# Reading mutations in a minibinder against a nucleotidyltransferase domain

The surface this binder covers centres on a target loop with an accessible backbone, flanked by a tryptophan-rich patch near the N-terminus, a short stretch of strand and a helix bearing charged side chains. The target is a nucleotidyltransferase domain-containing protein from Verrucomicrobiota, and the binder is a 71-residue minibinder. All structures and binding effects here are computed, not measured.

Target sequence: MWDWLFQFIDPLERAGIPYALVGSVASSIYGEPRATNDLDVVIQIGANDAPRLLAAFPEKTFYVPPLDTIQTEAGRAHGAHLNVIALEGMTKADLYPLPADQRTWFERRRSIEVAGRKVWVAAPEAIILHKLLFHRESGGEKHLRDVRAMLATLGAELDRPWLDRELVRLGLALPLK

Starting binder: GFLIFLFRDKSGKLASMLLNPAEKAEFYAKIRAAMAADPSAKSAPIEIKGVKLHVEFHGDDPEDVSIPYAV

Each variant is built on the best design so far, called the reference, and compared with it. Mutations are always in the binder.

## Variant 1: F2Y and E56R

If the starting binder takes F2Y and E56R, it is predicted to bind more strongly. Glu56, on the binder's fourth strand, sits near target Glu32, and arginine turns that like-charge pairing into a salt bridge. In the binder's N-terminal loop, Tyr2 keeps the phenylalanine's contacts with target Met90 and Thr91, though not those with Asn37 and Lys92.

The charge reversal looks the likelier cause, but neither mutation is tested alone. Both enter the reference.

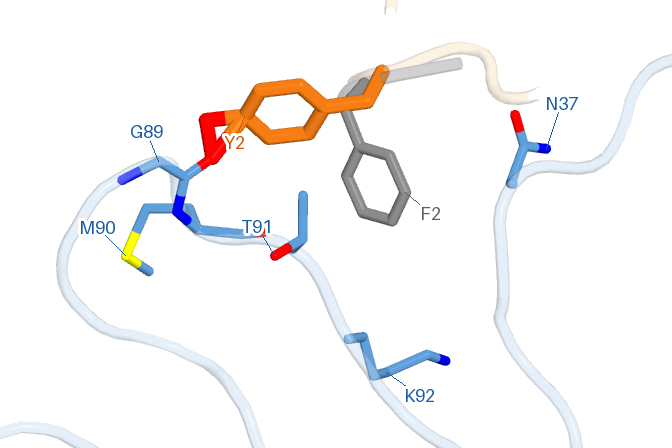
F2Y beside target Asn37, Met90, Thr91 and Lys92, with the old side chain gray, the new one orange and target residues blue. In every panel, a dashed line is a polar contact in that particular model; only those that persist from model to model count as bonds in the text.

## Variant 2: S66D

Once S66D is in the sequence, affinity is expected to be lower. Ser66, in the binder's C-terminal loop, hydrogen-bonds to target Glu32. Aspartate still touches the glutamate but loses the bond. Replacing a donor with a negative charge beside a carboxylate probably explains the drop, and Ser66 stays.

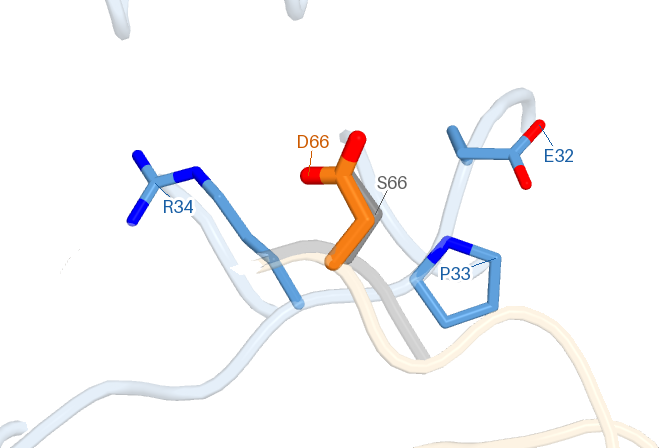
S66D with target Glu32, Pro33 and Arg34.

## Variant 3: I4F and F7I

In silico, I4F with F7I should lower affinity. Both are on the binder's first strand, where Ile4 rests against target Trp4 and pairs backbones with target Thr36. Phenylalanine preserves this and reaches target Val25, but binder Leu6 loses Val25, suggesting crowding. Binder Phe7 only grazes target Pro33, and isoleucine there has no lasting contact. Either mutation could be responsible, and neither is kept.

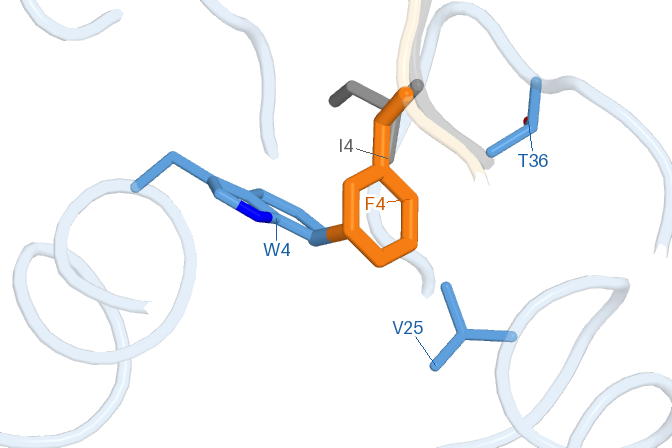
I4F among target Trp4, Val25 and Thr36.

## Variant 4: A15L and S16M

With A15L and S16M, the binder is predicted to bind less strongly. Ser16, on its second strand, hydrogen-bonds to target Trp4 and the backbone of target Met1. Methionine lies against the same patch but has no hydroxyl to make those bonds, a plausible cost. Binder position 15 merely brushes target Trp2 as alanine or leucine, although an effect there cannot be excluded. The reference is unchanged.

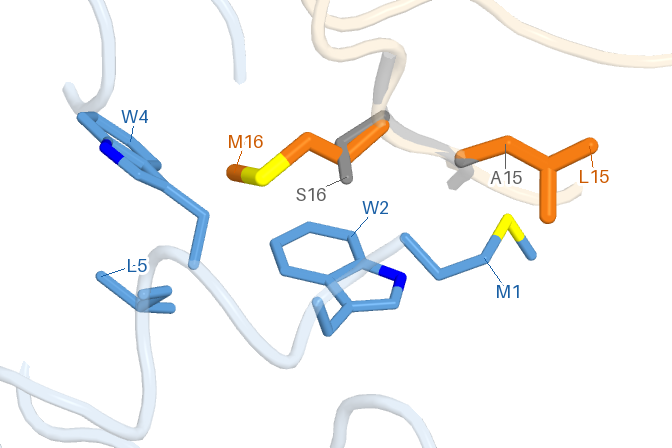
S16M and A15L near target Met1, Trp2 and Trp4.

## Variant 5: H58E

Once H58E is in place, computed affinity is lower. Binder loop residue His58 leans on target Arg145, and glutamate adds a salt bridge to it. However, the new carboxylate is also close to target Glu32, which loses its hydrogen bond from binder Ser66. The repulsion seems to outweigh the bridge, so check every charged neighbour before adding a charge. His58 stays.

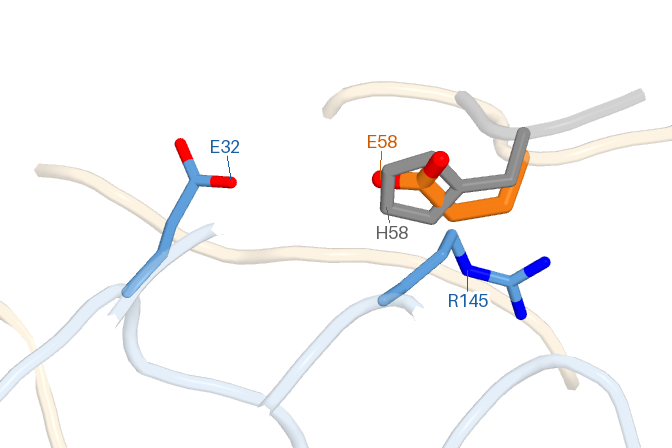
H58E with target Glu32 and Arg145.

## Variant 6: L18A and P68K

In the model, L18A plus P68K should reduce affinity. Leu18, on the binder's second strand, spans target Trp4 and Thr91. Alanine reaches only Trp4, and binder Tyr2 also comes away from target Met90 and Thr91. In the binder's tail, lysine replaces the lightly touching Pro68 and forms a salt bridge with target Glu32. The lost packing, or the lost rigidity of proline, may cost more than that bridge returns. Both mutations are dropped.

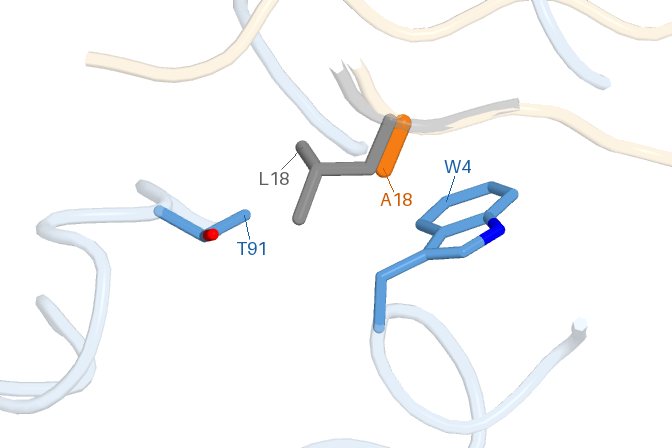
L18A beside target Trp4 and Thr91.

## Variant 7: F5L

If the binder carries F5L, it is expected to bind more strongly. Either side chain at this first-strand position contacts target Ala35, so the gains lie nearby. Binder Leu6 acquires a backbone hydrogen bond with target Arg34, and binder Arg8 bonds to the backbone of target Ser28. The smaller leucine may let the strand settle against the target loop, despite some lost packing elsewhere. F5L joins the reference.

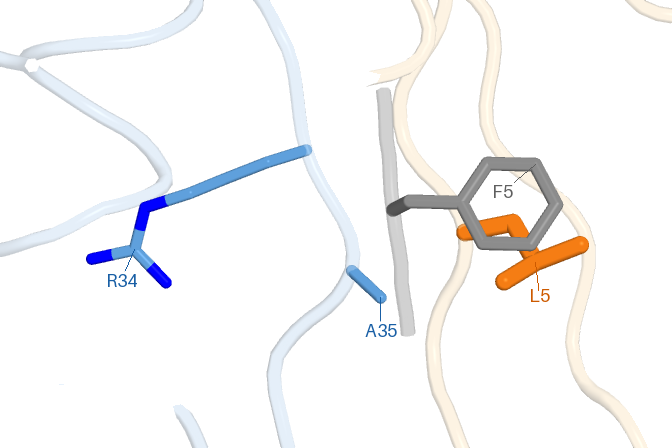
F5L next to target Arg34 and Ala35.

## Variant 8: D64F

With D64F in the sequence, predicted affinity is higher. Binder loop residue Asp64 touches target Lys142 and forms a salt bridge with target Arg145. Phenylalanine gives up the bridge but lies against both residues and target Arg34. Meanwhile, binder Asp60 takes over the salt bridge and binder His58 hydrogen-bonds to Arg145.

Long basic side chains can offer an aromatic ring both nonpolar surface and cation–π attraction, which may be the benefit here. D64F is carried forward.

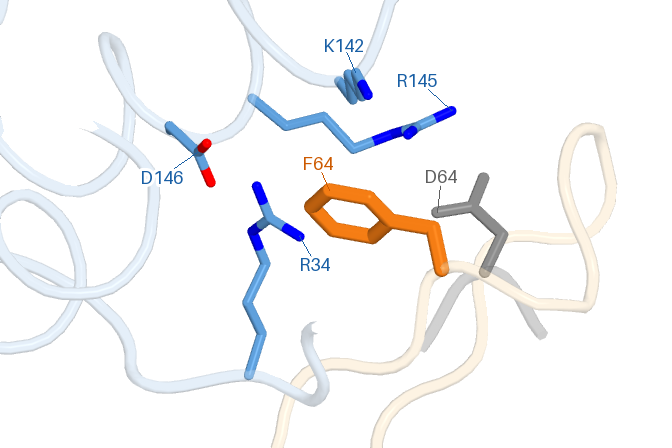
D64F among target Arg34, Lys142 and Arg145.

## Variant 9: F64L and I67K

In silico, F64L with I67K should lower affinity sharply. Binder Leu64 scarcely reaches target Arg145 and loses the ring's other partners. At binder position 67, lysine keeps the backbone bond to target Pro33, but trades isoleucine's packing against target Arg34 and Ala35 for contact with Glu32, without a salt bridge. Binder Val65 also loses its backbone bond to target Ala35. The pair appears to loosen the C-terminal loop and is discarded.

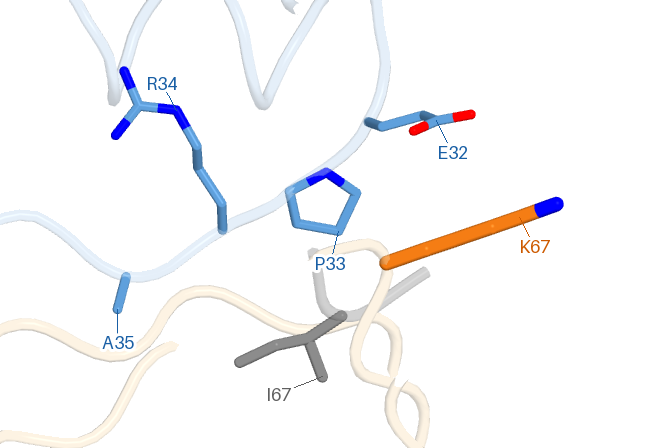
I67K alongside target Glu32, Pro33, Arg34 and Ala35.

## Variant 10: P68Y

If P68Y is introduced, the binder is predicted to bind far less strongly. Binder Pro68 only skims target Glu32 and Pro33, whereas tyrosine sits against Pro33, so local contacts do not explain the drop. Proline may hold the tail in a useful shape, and the salt bridge from binder Asp60 to target Arg145 does disappear. Pro68 stays.

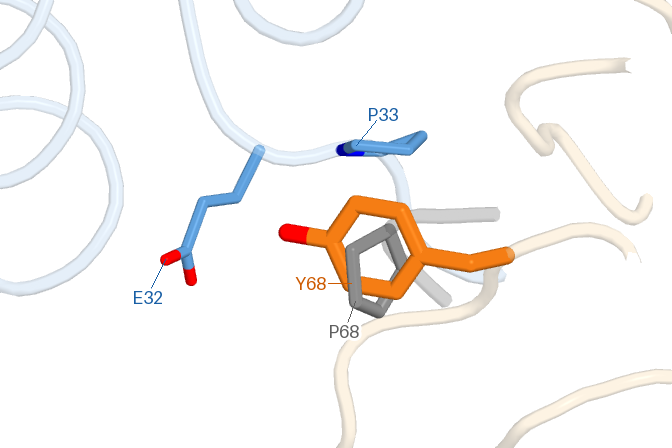
P68Y near target Glu32 and Pro33.

## Variant 11: Y2D and S16Y

Once Y2D and S16Y are present, modelled affinity is lower. In the current reference, binder Tyr2 contacts target Asn37, Met90 and Thr91 and hydrogen-bonds to the target backbone at Asn37 and Lys92. The short aspartate gives up nearly all of this. Binder Tyr16 exchanges serine's hydrogen bonds for one to target Asp3 and reaches target Leu5, Val114 and Ala115, while binder Leu6 and Leu14 lose target Trp2. The new contacts apparently fail to cover the losses, and neither mutation is retained.

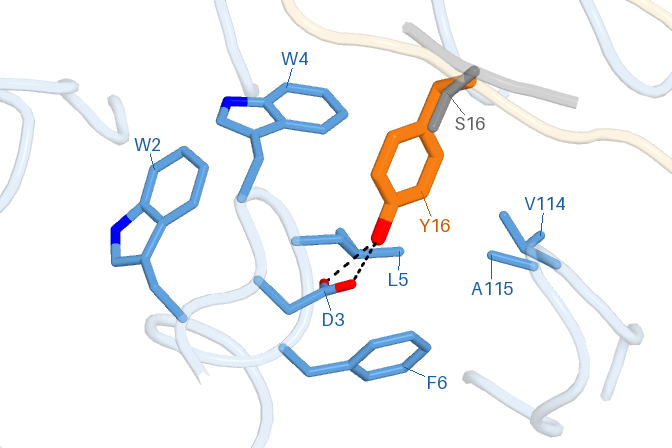
S16Y with target Trp2, Asp3, Trp4, Leu5, Val114 and Ala115.

## Variant 12: R8Q and F64I

By computation, R8Q with F64I should cut affinity greatly. Arg8, on the binder's first strand, hydrogen-bonds to the target backbone at Ser28 and Ile29, while glutamine just brushes target Pro33. Binder Ile64, like leucine before it, hardly meets target Arg145. Separate anchors are lost together, so their shares cannot be assigned. The reference stands.

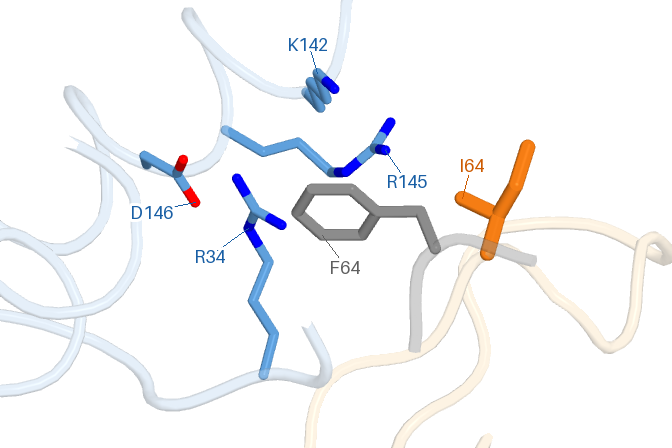
F64I facing target Arg34, Lys142 and Arg145.

## Variant 13: R8A

If the binder takes R8A alone, it is expected to bind far less strongly. Alanine cannot bond to the backbone of target Ser28 and Ile29. These lie at the end of a helix, where free carbonyls suit a long, positive donor. Binder His58 and Asp60 also lose their polar links to target Arg145. This variant isolates the importance of Arg8, which is kept.

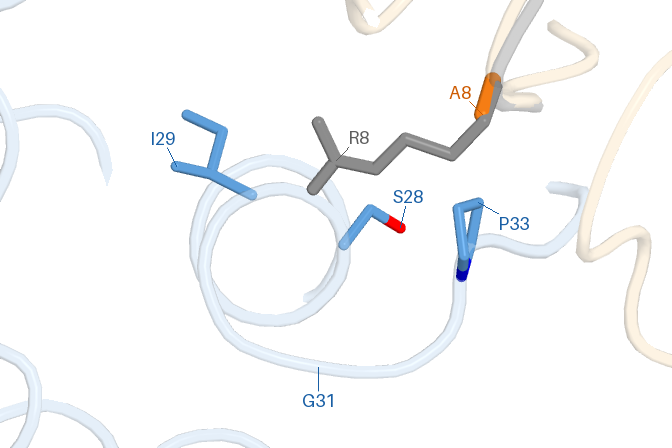
R8A beside target Ser28, Ile29, Gly31 and Pro33.

## Variant 14: M17L

Once M17L is in the sequence, predicted affinity is lower. Neither side chain at this second-strand position makes sustained contact with the target, so there is no direct explanation. Binder His58 and Asp60 again lose their bonds to target Arg145, perhaps through a shift within the binder's fold. Met17 stays.

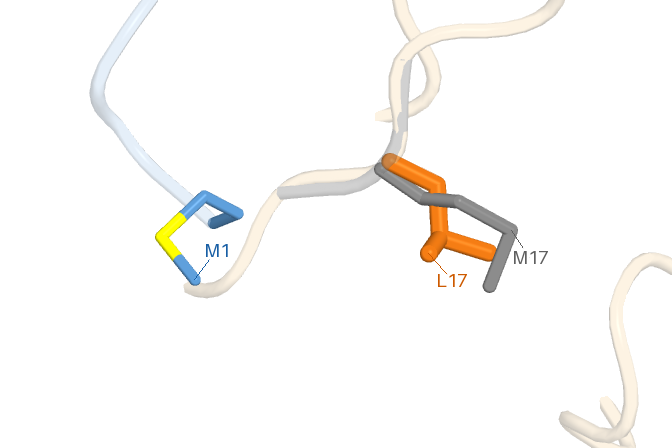
M17L shown with target Met1.

## Variant 15: L3P and L6W

In silico, L3P with L6W should lower affinity steeply. On the binder's first strand, Leu3 contacts target Ala35 and Thr36. Proline largely loses that packing and generally fits strands poorly. Binder Trp6 keeps leucine's contacts with target Trp2, Val25 and Ser28 and spreads onto Trp4, Pro33, Arg34 and Thr36. However, binder Ile4 stops packing against Thr36, and binder Ser16 against the target tryptophans. Strand distortion, crowding or both could be at work, and the pair is rejected.

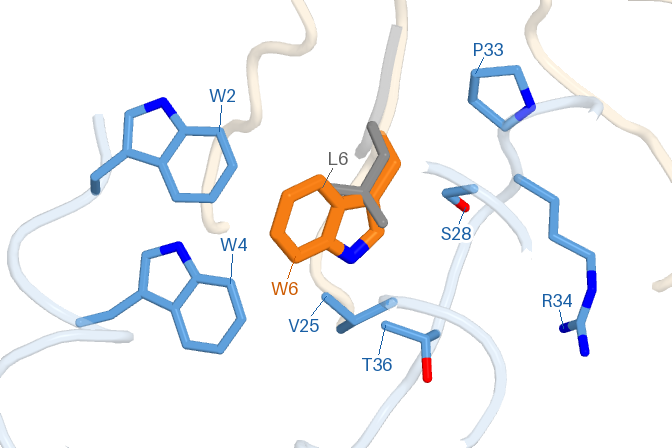
L6W among target Trp2, Trp4, Val25, Ser28, Pro33, Arg34 and Thr36.

## The resulting design

The best design overall is variant 8, carrying F2Y, F5L, E56R and D64F. It is predicted to bind far better than the starting binder, and its interface is modelled with confidence.

Final binder: GYLILLFRDKSGKLASMLLNPAEKAEFYAKIRAAMAADPSAKSAPIEIKGVKLHVRFHGDDPEFVSIPYAV

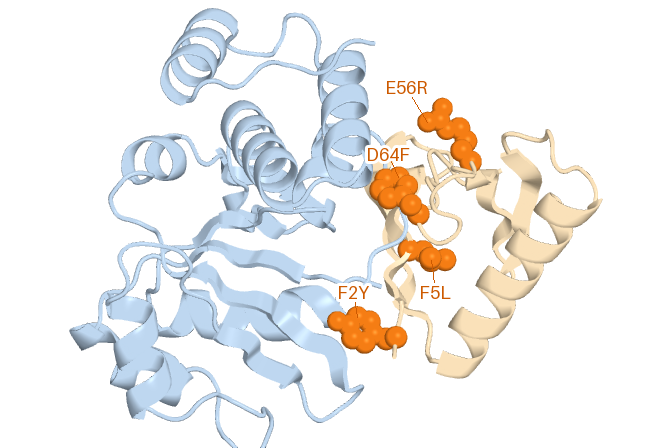
The whole final complex, with the target pale blue, the binder pale orange and the side chains changed by F2Y, F5L, E56R and D64F as orange spheres.

## What this target wants from a binder

The predictions favor backbone pairing along the target loop from Pro33 to Thr36, supplied by binder Ile4, Leu6, Val65 and Ile67. They favor medium-sized aliphatic side chains at binder positions 3 to 6, with leucine preferred to phenylalanine at 5. Around these, the best design uses Tyr2 and Leu18 to reach the target strand, and the small, polar Ser16 beside the target tryptophans, although the evidence for these comes from paired mutations.

Single mutations support a long positive donor at binder position 8 and an aromatic ring at 64, facing target Arg34, Lys142 and Arg145. Near target Glu32, the favored arrangement is a positive charge at binder position 56 and a hydroxyl at 66.

The predictions argue against acids near target Glu32, and against replacing binder Met17 or Pro68 just because they make little contact. More tentatively, they disfavor proline in the first strand, aliphatic substitutes for Phe64, and larger residues at binder positions 4, 6 and 16, where new contacts come with losses for their neighbours.